The target is an Actinomycetes protein of the polyketide cyclase / dehydrase and lipid transport family, or possibly one domain of it.

Target sequence: MPQVDVVDETFVVAPPGAVAAVFADPAAWRGFWPDLRPKVYADRGDEGMRWTVTGALTGTMEVWLEPVLDGTLLHYFLRADLPGSPSPRRLHREKTRRQLAAKALAFRLKTILEDGRAPGCAP

Starting nanobody (VHH) sequence: EVQLVESGGGLVQAGESLRLSCAASGSISSLGSSGWYRQPPGKQREGVAAILLSGKALYAESVKGRFAISKANAKNTVYLQMNSLRPEDTAVYYCKVFANYEFYWGQGTQVTVSS

Structure prediction before any mutation:
Amino acid sequence: MPQVDVVDETFVVAPPGAVAAVFADPAAWRGFWPDLRPKVYADRGDEGMRWTVTGALTGTMEVWLEPVLDGTLLHYFLRADLPGSPSPRRLHREKTRRQLAAKALAFRLKTILEDGRAPGCAP
Amino acid sequence: EVQLVESGGGLVQAGESLRLSCAASGSISSLGSSGWYRQPPGKQREGVAAILLSGKALYAESVKGRFAISKANAKNTVYLQMNSLRPEDTAVYYCKVFANYEFYWGQGTQVTVSS
């Protein structure tokens, strides 16, 4: 069982391909996860992306893209461990930090993708 | 393994109501987002409603104000209340849930709305 097990869901009013394109750009990963080093182990195109991660945590990270109604439901997973033998307090802080980071990522995606797709406008 | 069972479908008159249920059973460690889809005769399957992990509900425009999605987490069950039914709502209705880090589909339940 991973020490850090984060699950987050966010609905973005954009097609799955547009969401996938954001995650397919390695230049964006440093901004999203500045203390992690993601390495792709499965590129699923419009269905999402799966990484191994190293750096501040070691484990896996995934996004799954589900077309839902007029947009995409983003499912985010981080399943990773802190180095060494972290105290329960350190572990709790890390879980909280990564949950907040997942919400911040979701907000950033909405800003990038929804602001450029006003109602009635072509992409 | 997770199994989904839809119930509550049937034949009704236009203007009547039905309540669909989708009960998830089996080895469930977590129940995530859930949704209802429908496939009208001779048409592609389309989304109807979704309820997110947060409890936020989303609806297709064609059903807003008439349908309401809800869930009972203690029962691992998602519901679709369908009011003011129209013949155009005739379809096989499917639930889709995210559980155990996988997506699962139900077998479907027929809803037929006669004029």
């Amino acid at each position: 069982m991973p020490q850090v097990d984060v699950v987050d869901e966010t609905f973005v009013v954009a097609p799955p391909g547009a969401v996938a394109a954001v995650f397919a750009d390695p230049a964006a990963w440093r901004g999203f996860w500045p203390d992690l080093r993601p390495k792709v182990y499965a590129d699923r195109g419009d269905e999402g992306m799966r990484w191994t991660v190293t750096g501040a945590l070691t484990g896996t990270m995934e996004v799954w893209l589900e077309p839902v109604l007029d947009g995409t439901l983003l499912h985010y997973f981080l399943r990773a461990d802190l180095p060494g033998s972290p105290s329960p307090r350190r572990l709790h802080r890390e879980k909280t930090r990564r949950q907040l980071a997942a919400k911040a990522l979701a907000f950033r995606l909405k800003t990038i993708l929804e602001d450029g797709r006003a109602p009635g406008c072509a992409p | 393994e997770v199994q989904l069972v839809e119930s509550g479908g049937g034949l009704v008159q236009a203007g009547e109501s039905l309540r669909l249920s989708c009960a998830a059973s089996g080895s469930i460690s977590s129940l995530g987002s859930s949704g209802w889809y429908r496939q009208p005769p001779g048409k592609q399957r389309e989304g109807v409603a979704a309820i997110l992990l947060s409890g936020k509900a989303l609806y297709a425009e064609s059903v807003k104000g008439r349908f309401a999605i809800s869930k009972a987490n203690a029962k691992n069950t998602v519901y679709l209340q369908m009011n003011s039914l129209r013949p155009e709502d005739t379809a096989v209705y499917y639930c889709k849930v995210f559980a155990n880090y996988e997506f699962y589909w139900g077998q479907g339940t027929q809803v037929t709305v006669s004029s």

The site lies across the target's strands. From the binder's CDR1 and CDR2, Ser33 and Leu53 form backbone hydrogen bonds to target Glu9, while Leu52 and Leu58 rest on target Leu73 and Phe11, respectively. In CDR3, Lys96 forms a salt bridge with target Glu66, and Phe98, Tyr101 and Phe103 together cover target Trp64, Glu66, His75 and Phe77. Numbering is sequential along each chain and follows no antibody scheme.

All structures and outcomes come from a prediction model's assessment of the interface, with nothing measured in the laboratory.

## Design 1

Tyr101→Arg replaces a binder ring that lies against target Phe77. The mutation is predicted to strengthen binding greatly, and this becomes the working design. Arg101 keeps that contact, adds target Trp64 and forms a salt bridge with target Glu62, which probably outweighs repulsion from nearby target Arg79.

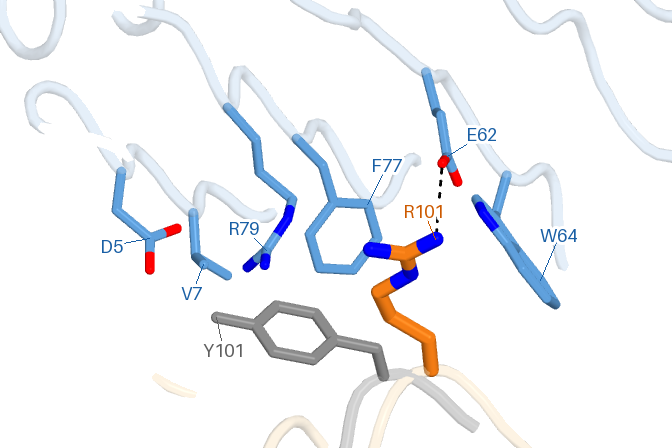
Tyr101→Arg is shown with the old side chain gray, the new one orange, and target residues including Glu62, Trp64, Phe77 and Arg79 blue. These views use one predicted model apiece and draw its polar contacts as dashes; the description keeps to bonds found in a majority of the models.

## Design 2

Phe98→Gly removes the binder side chain seated on target Trp64, His75 and Phe77. The modelled interaction gets much weaker. Gly98 holds no stable contact, suggesting that this aromatic patch needs covering.

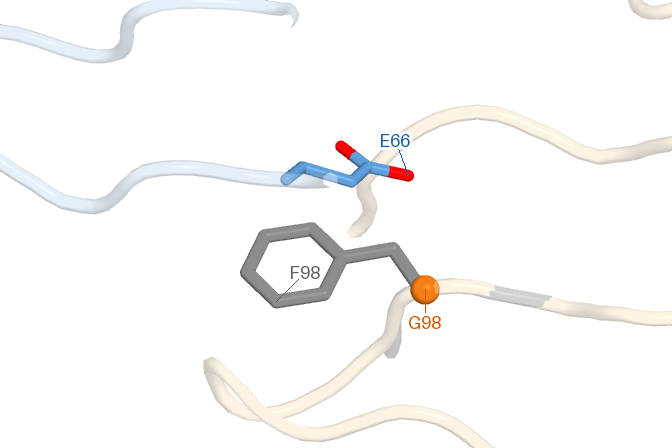
Phe98→Gly near target Glu66, with the old binder superposed on the new pose.

## Design 3

Ser33→Ala/Leu53→Pro changes both binder residues that make backbone hydrogen bonds to target Glu9. Predicted binding weakens sharply. Ala33 keeps its bond, whereas Pro53 only rests against Glu9. Proline's lack of a backbone NH may be responsible, but the two effects are not separated.

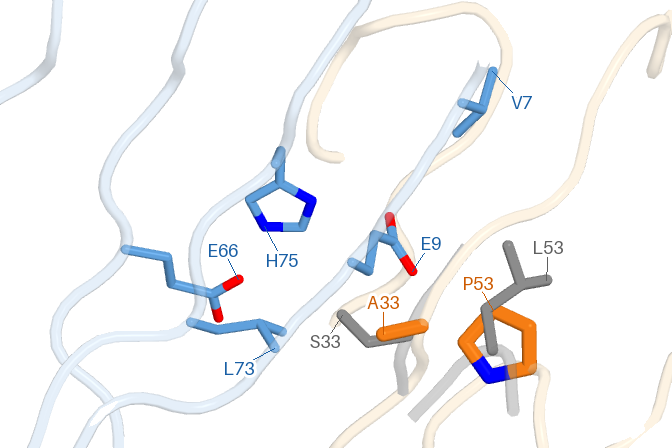
Ser33→Ala/Leu53→Pro with target Val7, Glu9 and Leu73.

## Design 4

Phe98→Gln puts an amide where the binder's ring meets target Trp64, His75 and Phe77. This is predicted to weaken binding. Gln98 reaches His75 and Phe77 but not Trp64. Although its neighbours gain contacts, a polar group probably suits this patch poorly.

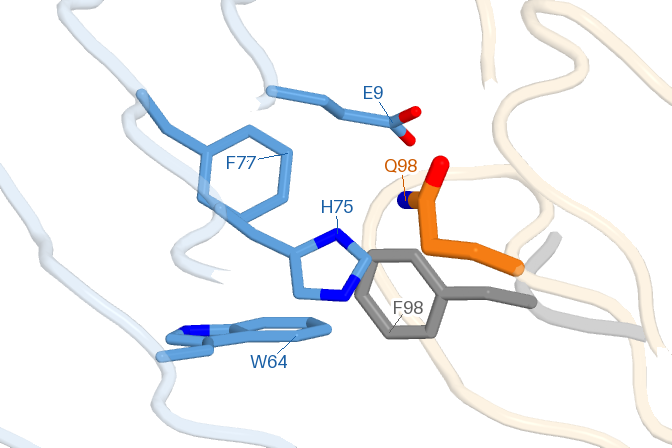
Phe98→Gln beside target Trp64, His75 and Phe77.

## Design 5

Phe103→Met replaces the binder ring lying on target Trp64 and Glu66. The result is a much weaker modelled interaction. Met103 retains only Glu66, and binder Arg101 also loses Trp64, so the ring may help seat CDR3 against that tryptophan.

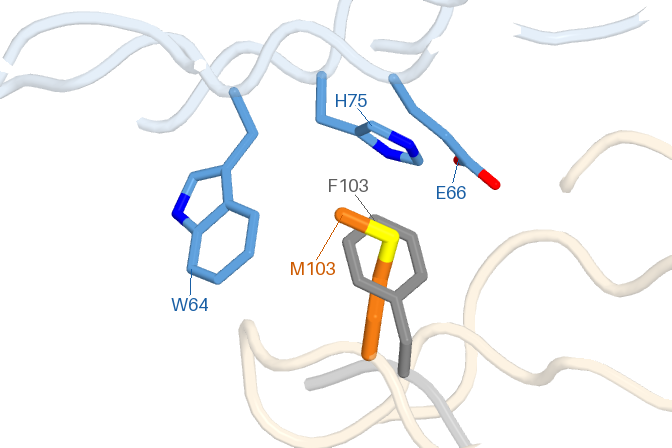
Phe103→Met with target Trp64, Glu66 and His75.

## Design 6

Ser33→Glu lengthens and charges a binder residue whose contact is a backbone hydrogen bond to target Glu9. Binding is predicted to weaken greatly. No reliable pose emerges, so crowding and repulsion from target Glu9 and Glu66 are only possible explanations.

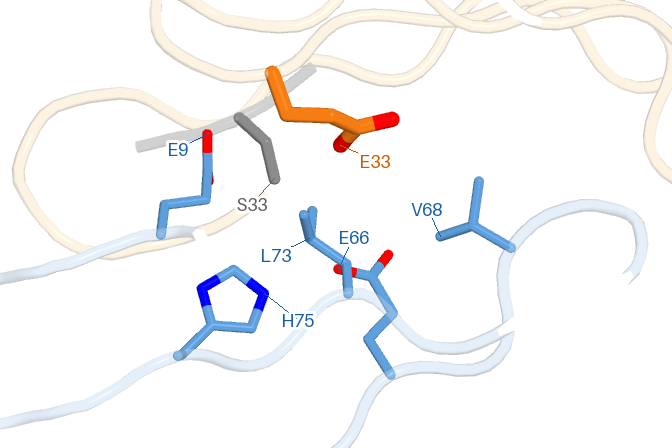
Ser33→Glu with target Glu9, Glu66 and Leu73.

## Design 7

Ser33→Leu places a nonpolar side chain at the same binder position beside target Glu9. The modelled interaction becomes far weaker, and the binder cannot be placed with confidence. Since neutral and acidic replacements fare alike, limited room is a likelier cause than charge alone.

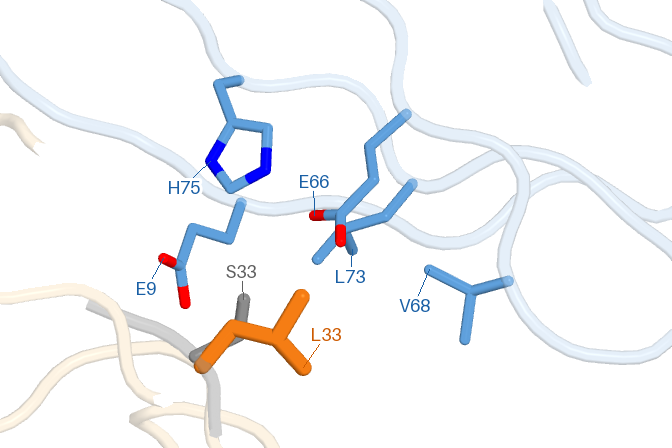
Ser33→Leu with target Glu9, Val68 and His75.

## Design 8

Leu53→Arg/Leu58→Tyr changes binder residues touching target Glu9 and Phe11, respectively. The pair is predicted to strengthen binding and joins the working design. Arg53 keeps the backbone bond to Glu9 and reaches target Val7, while Tyr58 stays on Phe11. Binder Leu52 gains contact with Glu9, and binder Arg101 loses target Trp64. Longer reach or aromatic pairing could explain the gain, but neither mutation is tested alone.

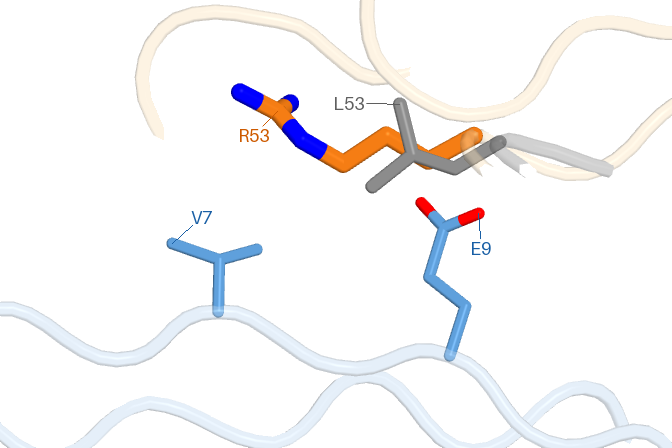
Leu53→Arg beside target Val7 and Glu9.

## Design 9

Phe98→Met/Arg101→Trp replaces the binder's ring on target Trp64, His75 and Phe77 along with its charged partner for target Glu62. Predicted binding falls steeply, with no dependable pose. Tryptophan cannot form the salt bridge, though either mutation may contribute.

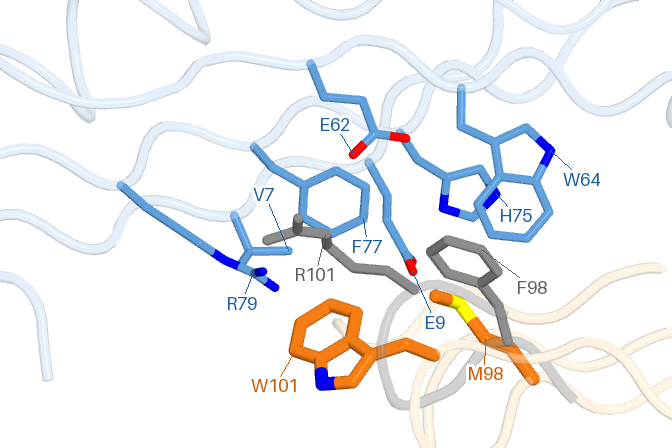
Phe98→Met/Arg101→Trp with target Glu62, Trp64, His75 and Phe77.

## Design 10

Arg101→Leu/Phe103→Leu alters one binder residue contacting target Glu62 and Phe77 and another contacting target Trp64 and Glu66. The modelled interaction weakens greatly. Leu101 keeps only Phe77 and Leu103 only Trp64. Losing their contacts with both glutamates plausibly matters, in unknown proportions.

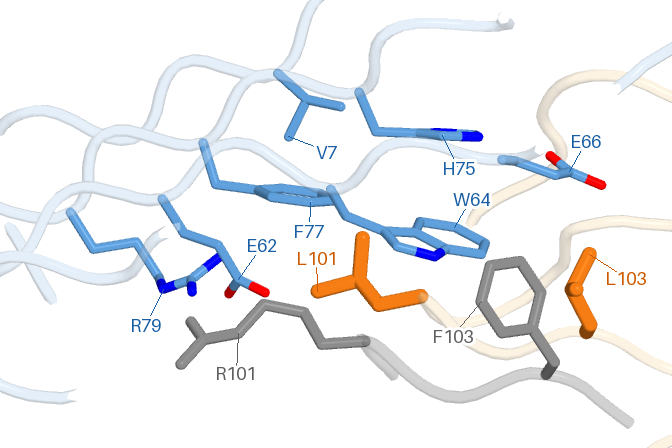
Arg101→Leu/Phe103→Leu with target Glu62, Trp64, Glu66 and Phe77.

## Design 11

Ser33→Arg/Arg101→Trp changes binder residues bonded to target Glu9 and Glu62, respectively. Much weaker binding is predicted, and the pose is uncertain. Crowding at position 33 and loss of the salt bridge would both fit earlier designs.

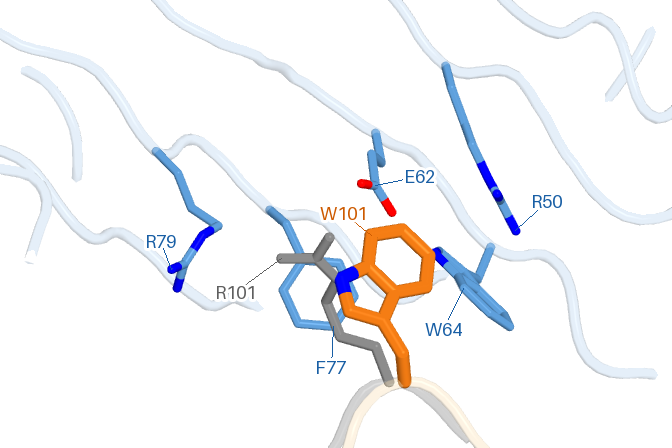
Arg101→Trp near target Glu62, Trp64 and Arg79, with the variant superposed on the earlier design's pose.

## Design 12

Ser30→Asp adds negative charge at a CDR1 position with no stable target contact. The modelled interaction gets stronger, and the mutation is carried forward. Asp30 only grazes target Phe77, but binder Arg53 now forms a salt bridge with target Glu9. The benefit may therefore be indirect, through loop positioning.

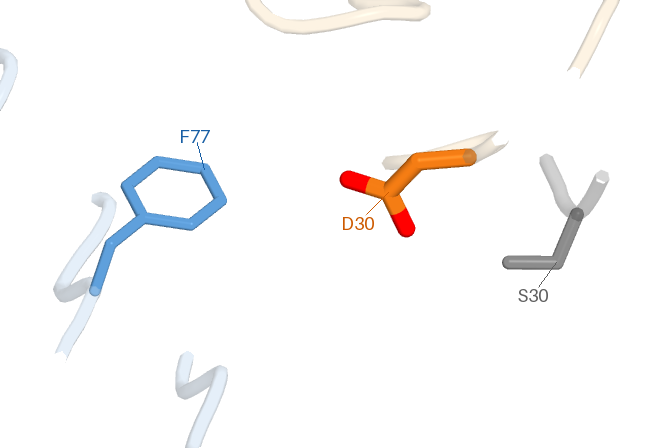
Ser30→Asp near target Phe77.

## Design 13

Arg53→Lys shortens the binder residue that lies along target Val7 and Glu9 and forms a salt bridge with the latter. Predicted binding weakens. Lys53 retains just the backbone bond to Glu9, suggesting that arginine's reach and guanidinium group matter beyond its charge.

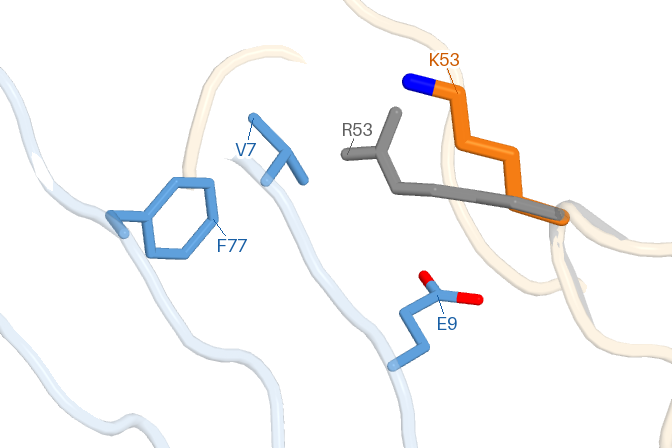
Arg53→Lys with target Val7, Glu9 and Phe77.

## Design 14

Phe98→Leu substitutes an aliphatic group for the binder ring on target Trp64, His75 and Phe77. Predicted binding is essentially unchanged, and the working design keeps Phe98. Leu98 touches only His75, which binder Phe103 now also contacts. Compared with glycine and glutamine, leucine suggests that hydrophobic bulk matters more here than aromaticity.

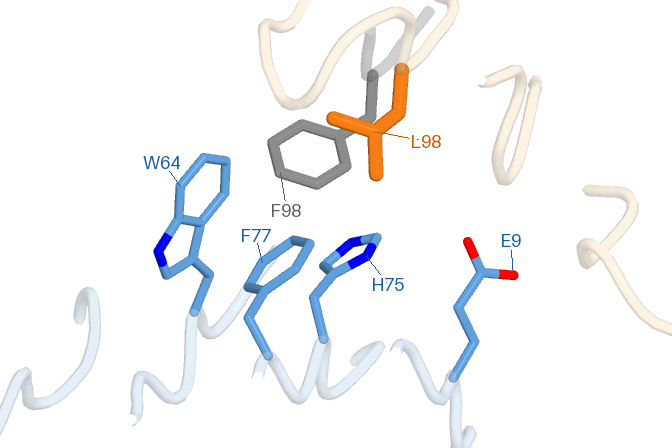
Phe98→Leu beside target Trp64, His75 and Phe77.

## Design 15

Leu52→Gln/Arg101→Thr replaces the binder leucine on target Glu9 and Leu73 and the arginine on target Glu62, Trp64 and Phe77. Together they make the modelled interaction far weaker. Gln52 keeps Leu73 and hydrogen bonds to the Glu9 backbone, while Thr101 keeps both aromatic contacts. The missing Glu62 salt bridge is a likely cause, although Gln52 may share responsibility.

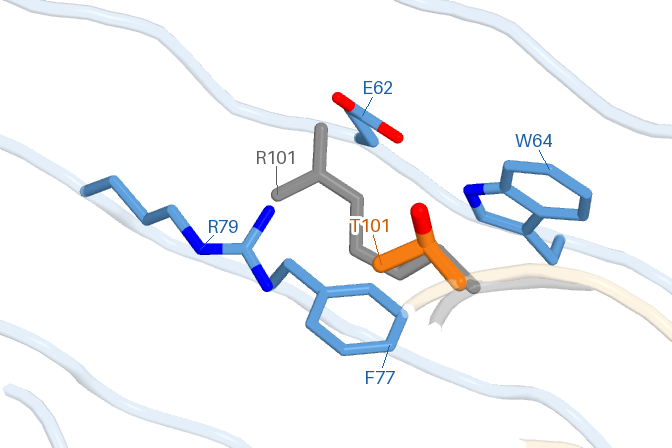
Arg101→Thr with target Glu62, Trp64 and Phe77.

## Design 16

Arg101→Phe changes only the binder residue spanning target Glu62, Trp64 and Phe77. It is predicted to weaken binding greatly. Phe101 contacts just Phe77, as the original tyrosine does, supporting the inference that a ring cannot replace the charge pair.

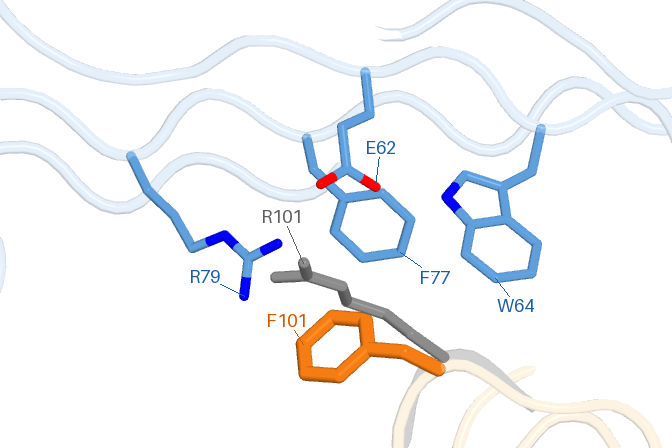
Arg101→Phe with target Glu62, Trp64, Phe77 and Arg79.

## Design 17

Leu52→Asn puts a similarly sized polar residue where the binder rests on target Glu9 and Leu73. A large drop in predicted binding follows. Asn52 scarcely reaches either residue, and a new hydrogen bond from binder Ser33 to target Glu66 apparently cannot offset the lost nonpolar packing.

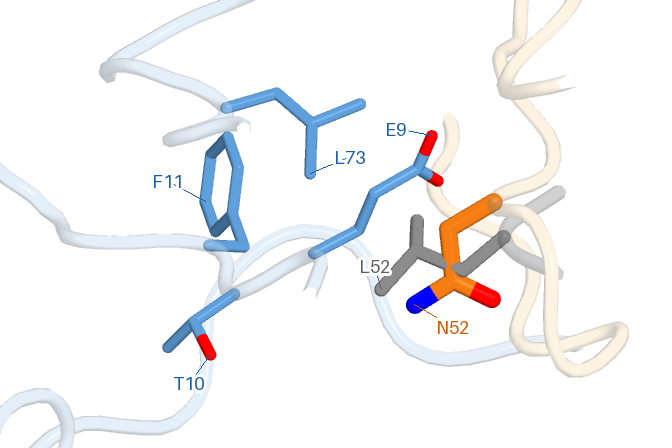
Leu52→Asn with target Glu9, Phe11 and Leu73.

## Design 18

Gly32→His/Phe98→Ser enlarges a binder residue that brushes target Glu9 and shrinks the one covering target Trp64, His75 and Phe77. The modelled interaction is much weaker. His32 takes up Trp64 and His75, and Ser98 hydrogen bonds to target Glu66. However, binder Leu52 leaves Glu9, and binder Arg53 loses target Val7 and its backbone bond to Glu9. The pair may shift CDR2 out of place.

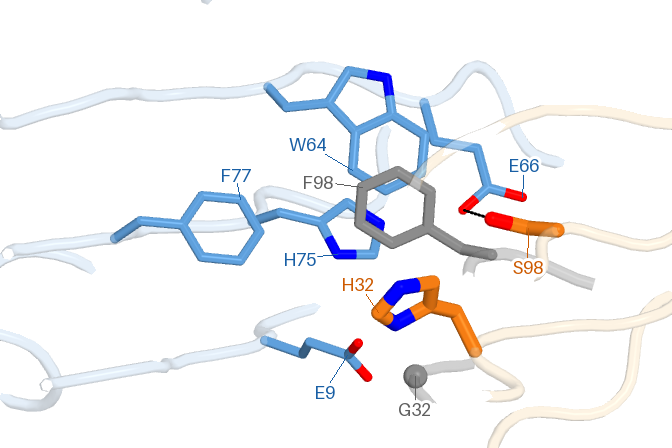
Gly32→His/Phe98→Ser with target Glu9, Trp64, Glu66 and His75.

## Final design and target preferences

The best design carries Ser30→Asp/Leu53→Arg/Leu58→Tyr/Tyr101→Arg. Its interface is modelled with confidence, and it is predicted to bind far more strongly than the starting nanobody.

Final sequence: EVQLVESGGGLVQAGESLRLSCAASGSISDLGSSGWYRQPPGKQREGVAAILRSGKAYYAESVKGRFAISKANAKNTVYLQMNSLRPEDTAVYYCKVFANREFYWGQGTQVTVSS

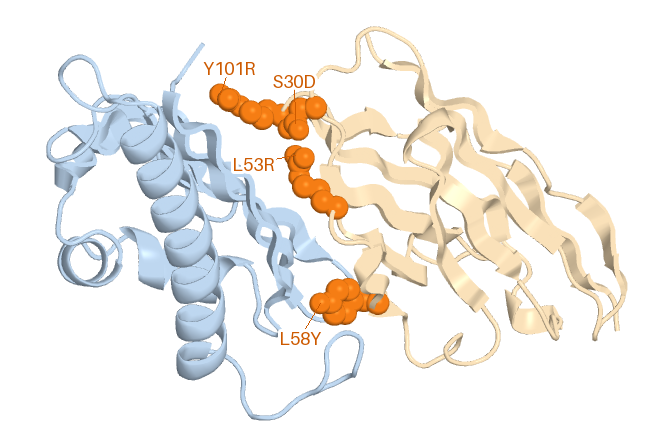
The final complex, with the target pale blue, the binder pale orange and side chains that differ from the start as orange spheres.

The predictions favor a binder that pairs the target's glutamates with positive side chains: Arg101 with target Glu62, Arg53 with target Glu9, and Lys96, which is never varied, with target Glu66. They also favor nonpolar cover between these charges: phenylalanine or leucine at binder position 98 by target His75, Phe103 on target Trp64, and Leu52 on target Leu73. Binder position 33 appears to need a small residue such as serine. Asp30 helps, perhaps indirectly, and Tyr58 sits on target Phe11 with its own contribution unresolved.

On the binder, the predictions argue against uncharged residues at 101, lysine in place of Arg53, glycine or polar residues at 98, loss of the ring at 103, polar amides at 52, and bulky side chains at 33.